# Reshaping a minibinder for a NUDIX hydrolase

Our target is a NUDIX hydrolase from Chloroflexota, or possibly one domain of it. The site centers on an exposed strand edge, with a largely hydrophobic sheet face beside it and several loops around it.

Target sequence: MHTFRNMSQLNDWLLAKGVDTSSWGKNGSKTVTHLWQEYTRGEVSFQDSPPLRRVNVVQLNIRRDNQVLIEAAQEFCDGRLRHRNQPPSEKMKPGESYIDAALRCCQEELGVSPERVQIIPDTHKIIDVETESISYPGLKTQYTFHIVDATIKNLPESAFWKENEVKDKGDPIRRHYWVWQTV

Our starting minibinder, 65 residues long: MEIETTLTYDEFKELVEELGMEGPAEEALKRAKKSGSVKLPIRNTSDNEVSLKELFKTAVYAMQI

Predicted starting complex, target first:
């Protein structure tokens, strides 16, 4: 595990490893400041040789009968829609079990308290992916996905909008559109 | 099971369309078109079986993170 005391050290490390960050923040990519924020939040770690960003992710198959809950779209504050078609997921934190991460994911993504959530451990899958992230061109990322089924009491039975809570200034996303997709 | 693969842009595009993953893969498709290919080393390291469809979908989701 490679550590940084400040963002300047992260910048220097990227340069030393030959990562060209001049395009970052464009065409779907994110900034070095965003990468630093991920690091300080404990959402990512770094390997020095070879240079890798490392991310652990929990992804939920939230089931009801033959359906799973999918985020179909995001609405931005300016009214623009982005179609996602993705299950709920969250970056895991250091020392966090996949069960605790799944419960936190439900709370953060859906506003659902842990007592409403039943995780089904027998469905737990682990998939490793190593590839170049859309977010940080030129920096290879090793992902470990923890995928697990869950049920949640008292979710709406039809598609619904979930308002984004005002937790961070400048968050461009106003609300999320959730749908039940037949599997 | 482990899949080490490099897909041409056309192969990647076909698979994305077959799986209905155009939304999640939007930026990845743009990058693959520009570069001509995409590398997707993927491995199931759990005791539970994982289908090829699920492995590929997970790789597409991973690229967005």
């Amino acid at each position: 595990m490679h550590t940084f005391r400040n963002m300047s050290q992260l910048n220097d490390w990227l340069l030393a490893k030959g990562v060209d960050t001049s395009s970052w923040g464009k065409n779907g990519s994110k900034t070095v400041t965003h990468l630093w924020q991920e690091y300080t939040r404990g959402e990512v770690s770094f390997q020095d040789s070879p240079p890798l960003r490392r991310v652990n992710v929990v992804q939920l198959n939230i089931r009801r009968d033959n359906q799973v809950l999918i985020e179909a779209a995001q609405e931005f504050c300016d009214g623009r829609l982005r179609h996602r078609n993705q299950p709920p997921s969250e970056k895991m934190k250091p020392g966090e079990s996949y069960i605790d991460a799944a419960l936190r994911c439900c709370q953060e993504e859906l506003g659902v308290s842990p007592e409403r959530v039943q995780i089904i451990p027998d469905t737990h899958k682990i998939i490793d992916v190593e590839t170049e992230s859309i977010s940080y061109p030129g920096l290879k990322t090793q992902y470990t996905f923890h995928i697990v089924d869950a049920t949640i009491k008292n979710l709406p039975e039809s598609a619904f909008w979930k308002e984004n809570e005002v937790k961070d200034k400048g968050d461009p996303i106003r609300r999320h559109y959730w749908v039940w997709q037949t599997v | 099971m482990e899949i080490e693969t490099t897909l041409t842009y056309d192969e990647f595009k076909e698979l994305v369309e077959e799986l209905g993953m155009e939304g999640p893969a939007e930026e990845a498709l743009k990058r693959a078109k520009k570069s001509g290919s995409v590398k997707l080393p993927i491995r199931n390291t759990s005791d539970n079986e994982v289908s090829l469809k699920e492995l590929f979908k997970t790789a597409v989701y991973a690229m967005q993170i």

Every structure and outcome you will see is computed, and none is an experimental measurement. Each candidate makes replacements in the binder and is compared with the baseline, the best design up to that point.

## Glu54Ile and Tyr61Gln

We begin in the third helix with Glu54Ile and Tyr61Gln, and predicted binding is far weaker. Glu54 forms a salt bridge with the target's Lys125, which isoleucine cannot make. Tyr61 rests against the target's Gln59, Gln86, Pro87 and Phe145, whereas glutamine engages only Gln86, with a hydrogen bond. Since the changes come together, we cannot assign the loss to either.

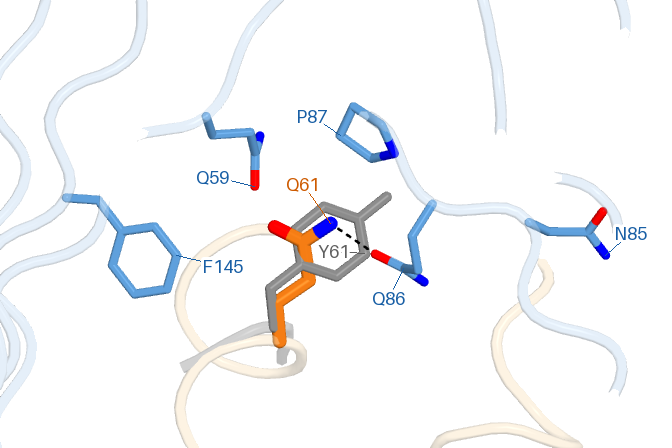
Tyr61Gln near Gln59, Gln86, Pro87 and Phe145, with the old side chain gray, the new one orange and target residues blue. The close-ups each come from a single predicted structure, whose polar contacts are dashed; the text counts only contacts that most of the models share.

## Tyr61Arg

Tyr61Arg is predicted to be advantageous. Arginine gives up the contact with the target's Phe145, but still lies along Gln86 and Pro87 and now hydrogen bonds to Gln59. The backbone at binder Glu18 and Leu19 also gains hydrogen bonds to that target loop. A polar side chain may suit these polar neighbors better than a ring. This candidate becomes the baseline.

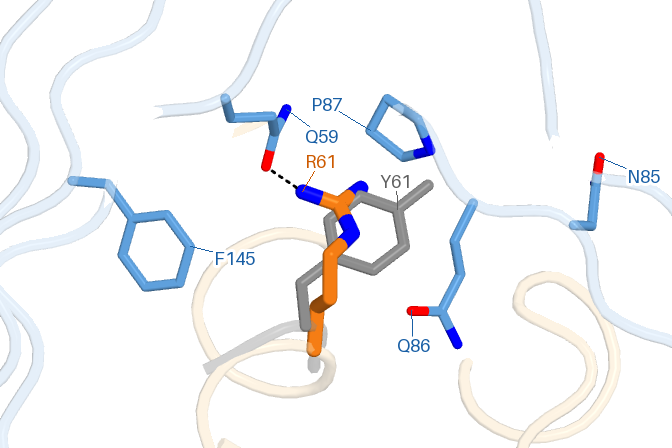
Tyr61Arg beside the target's Gln59, Gln86, Pro87 and Phe145.

## Thr45Lys

The calculation treats Thr45Lys as neutral. This loop position keeps its backbone pairing with the target's Ile126, and trades a hydrogen bond to Asp128 for a salt bridge and some packing. One exposed polar contact is perhaps worth about as much as another. We keep threonine.

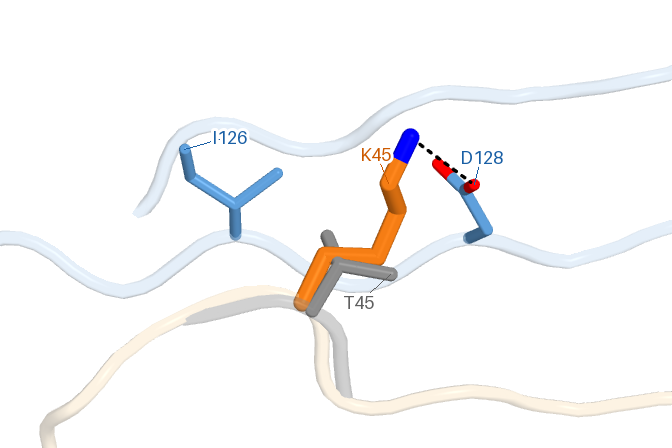
Thr45Lys with the target's Ile126 and Asp128.

## Met63Arg

Met63Arg, in the third helix, is strongly disfavored by the calculation. Both residues contact the target's Ile134, and arginine even adds a hydrogen bond to the Glu132 backbone, so local contacts do not explain the result. Elsewhere, binder Ala59 leaves the target's Val129, and binder Leu19 loses its hydrogen bonds. A bulky charge may unsettle the helix here. Methionine stays.

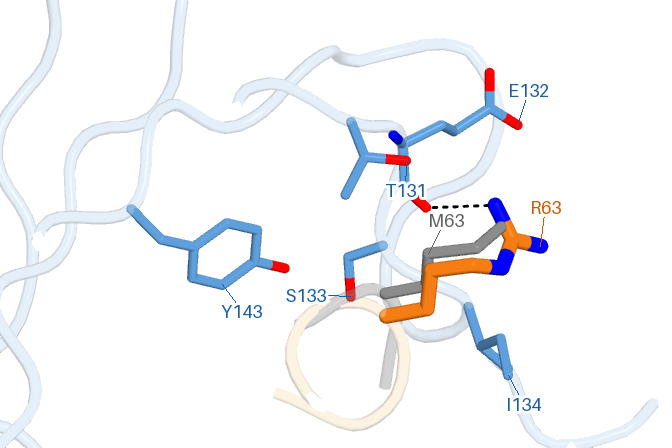
Met63Arg beside the target's Glu132, Ile134 and Tyr143.

## Glu27Leu

With Glu27Leu, predicted binding is essentially unchanged. The glutamate, in the second helix, touches the target's Asn27, while leucine finds no lasting partner. That contact appears dispensable, and the baseline stands.

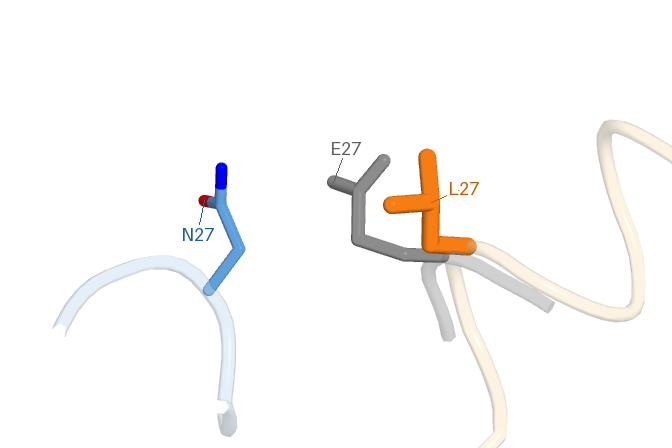
Glu27Leu near the target's Asn27.

## Leu40Phe and Pro41Leu

Next come Leu40Phe and Pro41Leu in the second strand, a pair computed to be favorable. Phenylalanine sits against the target's Thr131, as leucine did. Position 41 keeps its backbone pairing with Glu130 and adds side-chain packing, and binder Lys39 gains a backbone hydrogen bond to the target's Thr131. Removing proline may allow a more regular strand, though neither replacement is tested alone. We carry both forward.

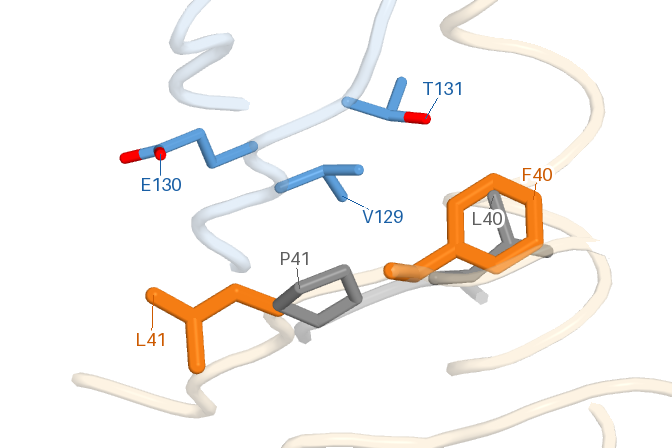
Leu40Phe and Pro41Leu along the target's Val129, Glu130 and Thr131.

## Gln64Ser

Gln64Ser is predicted to be tolerated, without a gain. Near the end of the third helix, glutamine hydrogen bonds to the target's Gln86; the shorter serine only grazes Ile134 and Ser135. The bond seems to contribute little. We retain glutamine.

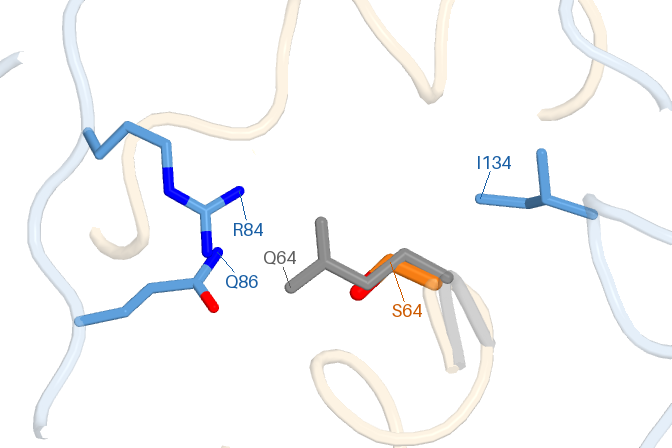
Gln64Ser among the target's Arg84, Gln86 and Ile134.

## Glu27Ser and Arg43Asn

Combining Glu27Ser with Arg43Asn leaves the binder about as likely to bind, by the model. Serine 27 scarcely reaches the target's Asn27, which glutamate touches. On the second strand, asparagine loses arginine's salt bridge to the target's Asp128 but preserves the backbone pairing, which may be what matters. Neither is adopted.

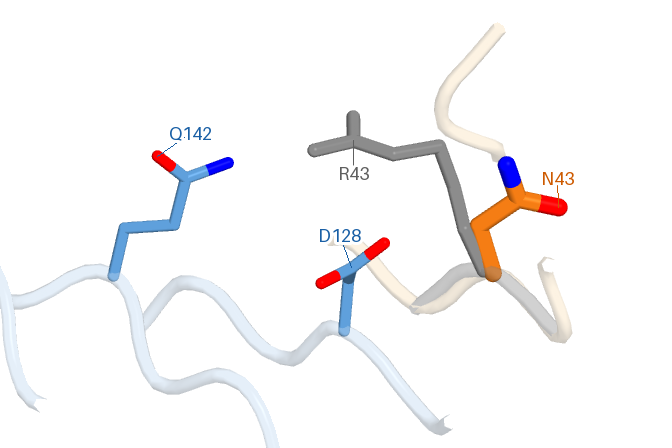
Arg43Asn near the target's Asp128 and Gln142.

## Arg43Lys

Arg43Lys also makes no appreciable difference to predicted binding. Despite its positive charge, lysine does not maintain the salt bridge with the target's Asp128, yet the backbone pairing survives. The bridge looks optional, and the baseline is unchanged.

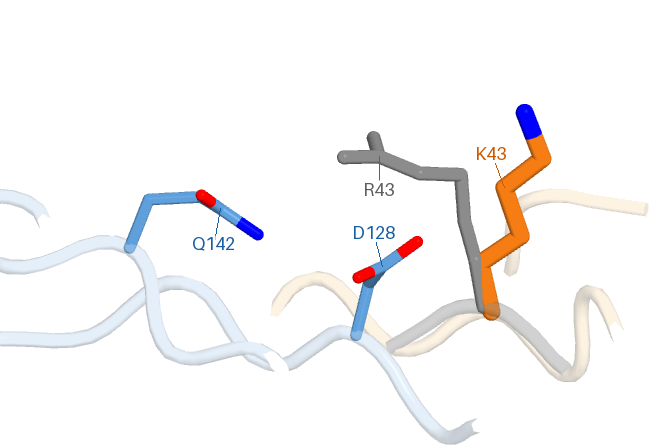
Arg43Lys near the target's Asp128 and Gln142.

## Ile65Val

At the binder's C-terminus, Ile65Val is computed to be neutral. Valine retains the backbone hydrogen bond to the target's Arg53 and the packing against Lys91 and Tyr143, but loses Val57 and Phe145. A somewhat smaller hydrophobic group apparently suffices. Isoleucine remains.

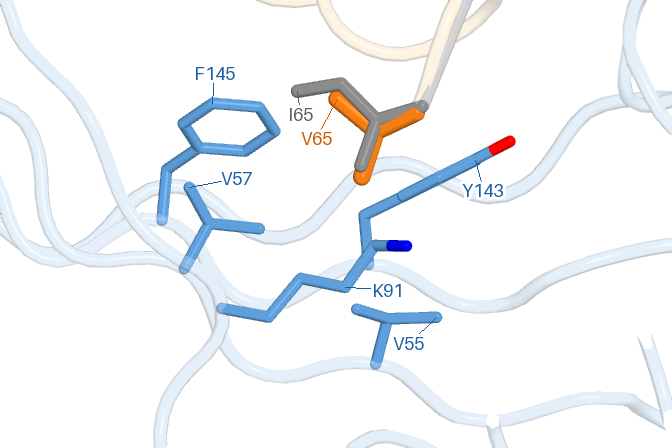
Ile65Val among the target's Val57, Lys91, Tyr143 and Phe145.

## Thr58Gln and Ala62Lys

Thr58Gln with Ala62Lys is predicted to be severely damaging. Both sit where the third helix meets the target's sheet. Thr58 fits against the target's Ile127 and Phe145, which glutamine merely brushes. Ala62 nestles among Val129, Tyr143 and Phe145, its backbone hydrogen bonding to Tyr143; lysine loses Val129 and Tyr143 and reaches toward Gln59 and Ser89. Long polar side chains probably spoil a close hydrophobic fit, although we cannot separate their effects. We discard the pair.

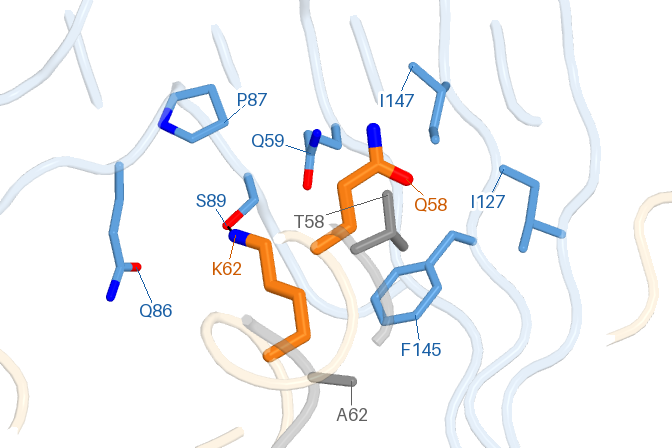
Thr58Gln and Ala62Lys near the target's Gln59, Ser89, Ile127 and Phe145.

## Met21Phe and Arg43Gln

Predicted binding is weaker with Met21Phe and Arg43Gln. At loop position 21, either residue only skims the target's Gln86 and Ile134. Glutamine 43 keeps the backbone pairing with Asp128 without the salt bridge, and binder Arg61 loses its bond to the target's Gln59. Because losing that bridge is tolerated in earlier candidates, suspicion falls on phenylalanine, but it is not isolated. The baseline holds.

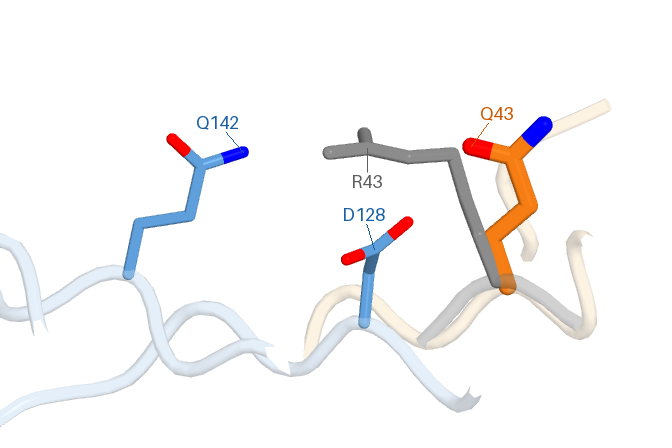
Arg43Gln near the target's Asp128 and Gln142.

## Glu26Ala and Ser35Leu

The calculation is indifferent to Glu26Ala and Ser35Leu. Neither of these second-helix positions contacts the target consistently, before or after, which probably explains why. We leave both as they were.

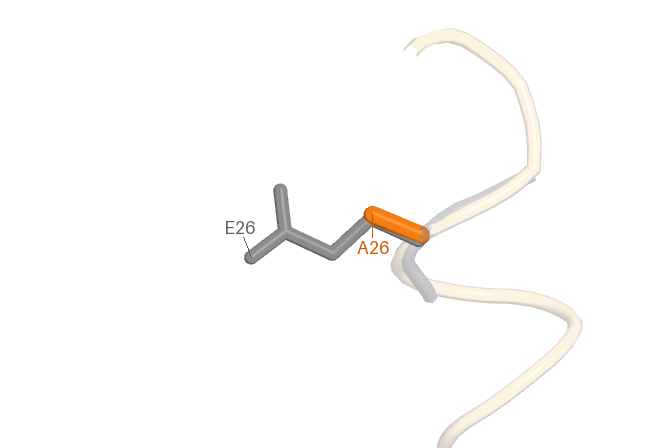
Glu26Ala, with no target residue close enough to be drawn.

## Arg61Gln

Arg61Gln is favored by the calculation. In this baseline, arginine hydrogen bonds to the target's Gln59, Gln86, Pro87 and Ser89, but lies close to the like-charged Arg84. Glutamine keeps just the bond to Gln86. Meanwhile, binder Glu18 and Leu19 lose their hydrogen bonds, and binder Arg31 gains bonds to the target backbone at Asn27 and Ile134. Relief of repulsion, or this shift in seating, may outweigh the lost contacts. This is our new baseline.

Recall that Gln61 also appears in our first candidate. That points toward Glu54Ile as the trouble there, although the backgrounds differ.

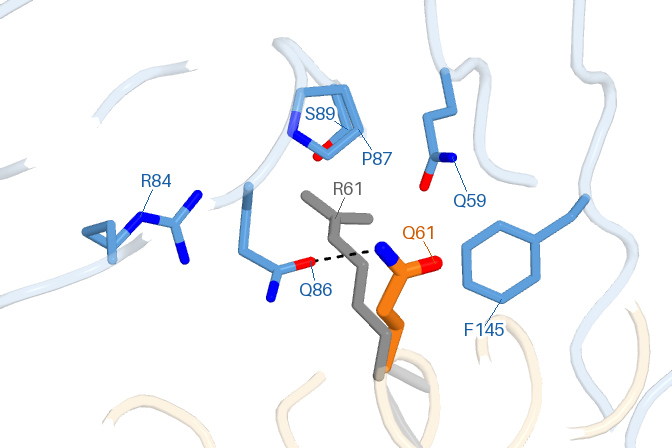
Arg61Gln among the target's Gln59, Arg84, Gln86, Pro87 and Ser89.

## Ile42Arg

Ile42Arg makes the binder much less likely to bind, by the model. This second-strand isoleucine only lightly touches the target's Ile127, Asp128 and Val129, and arginine just grazes Asp128. Direct contacts hardly explain so large a drop. Isoleucine may support the binder's own core and strand, where a charge would be costly. We keep it.

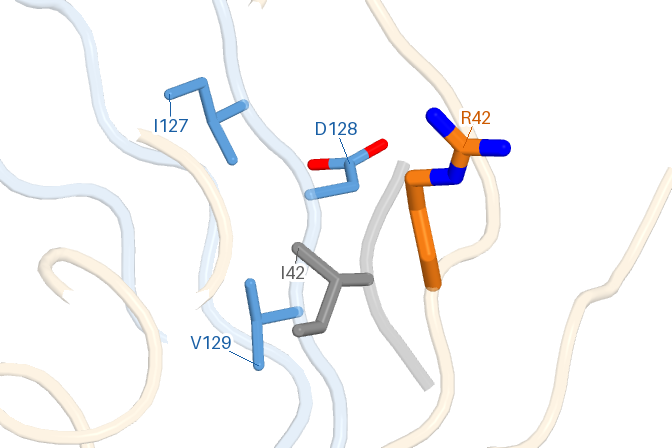
Ile42Arg beside the target's Ile127, Asp128 and Val129.

## Thr45Lys on the Gln61 baseline

Thr45Lys is again predicted to be tolerated, with no benefit. Here threonine makes only the backbone pairing with the target's Ile126. Lysine adds packing and a salt bridge to Asp128, so even an extra charge pair seems to buy little at this edge. Threonine stays.

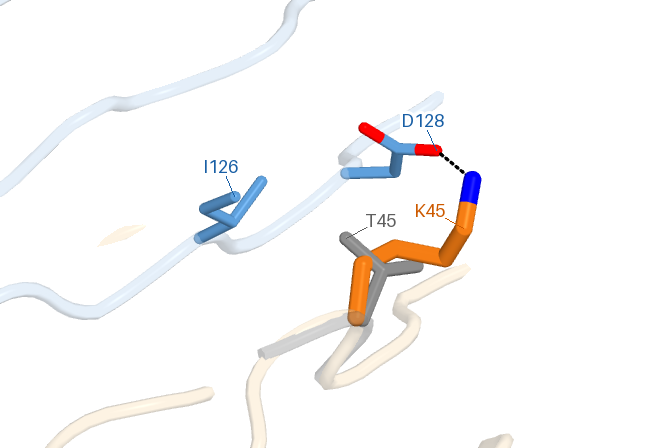
Thr45Lys with the target's Ile126 and Asp128.

## Arg31Met

Predicted binding holds steady with Arg31Met, in the second helix. Arginine's hydrogen bonds to the target backbone at Asn27 and Ile134 disappear, while methionine lies along Glu132, Ser133 and Ile134. Packing may compensate for the lost bonds. We stay with arginine.

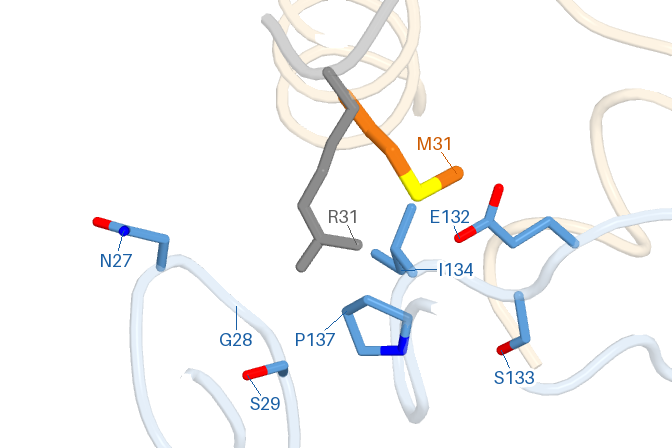
Arg31Met between the target's Asn27 and its Glu132, Ser133 and Ile134.

## Gln61Arg and Ile65Phe

Gln61Arg together with Ile65Phe is computed to be unfavorable. Arginine exchanges the hydrogen bond to the target's Gln86 for one to Gln59, and binder Arg31 loses its bonds to the target backbone. Phenylalanine keeps isoleucine's contacts and adds the target's Ser89 and Lys91. Restoring arginine undoes an earlier gain and could account for the decline, so phenylalanine's own effect remains unknown. Neither is kept.

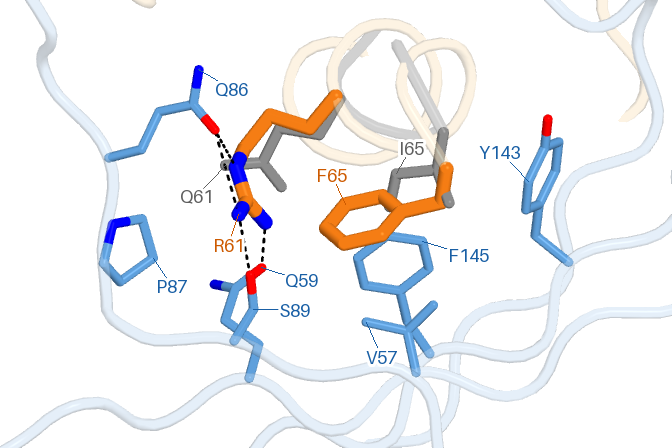
Gln61Arg and Ile65Phe near the target's Val57, Gln59, Gln86, Tyr143 and Phe145.

## What this target wants

The best design carries Leu40Phe, Pro41Leu and Tyr61Gln. Its predicted binding is far stronger than the starting design's, and the model is confident of its interface.

Final sequence: MEIETTLTYDEFKELVEELGMEGPAEEALKRAKKSGSVKFLIRNTSDNEVSLKELFKTAVQAMQI

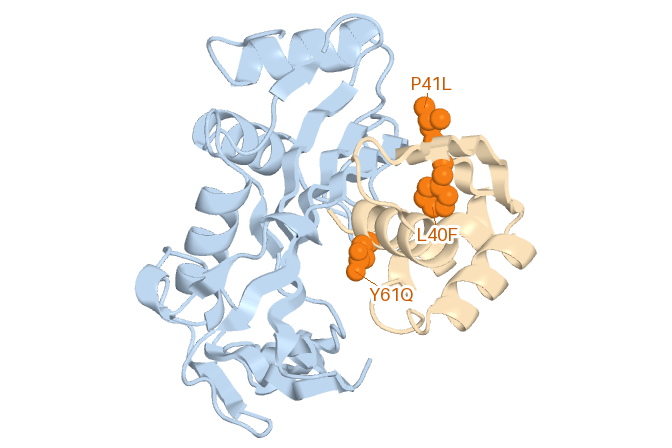
The final complex, with the target pale blue, the binder pale orange and side chains that differ from the start as orange spheres.

The predictions favor a binder that extends the target's sheet, with binder positions 41, 43 and 45 pairing through their backbones with the target's Glu130, Asp128 and Ile126. Phe40 and Leu41 suit this strand together, and position 42 prefers isoleucine to arginine. Salt bridges to the target's Asp128 appear optional.

They also favor a closely fitted third helix. Binder Leu55, Thr58, Ala59 and Ala62 cover the target's Ile127, Val129, Tyr143 and Phe145, with compact side chains at 58 and 62 and isoleucine or valine at 65. Binder Glu54 looks worth keeping opposite the target's Lys125, as does Met63 beside the target's Ile134. At binder position 61, neutral, polar glutamine is preferred, while 27, 31 and 64 allow some variation.

What the predictions discourage is arginine at binder positions 42 and 63, and long polar side chains at 58 and 62 together. Against this target, preserving the modelled fit of strand and helix appears to matter more than accumulating contacts.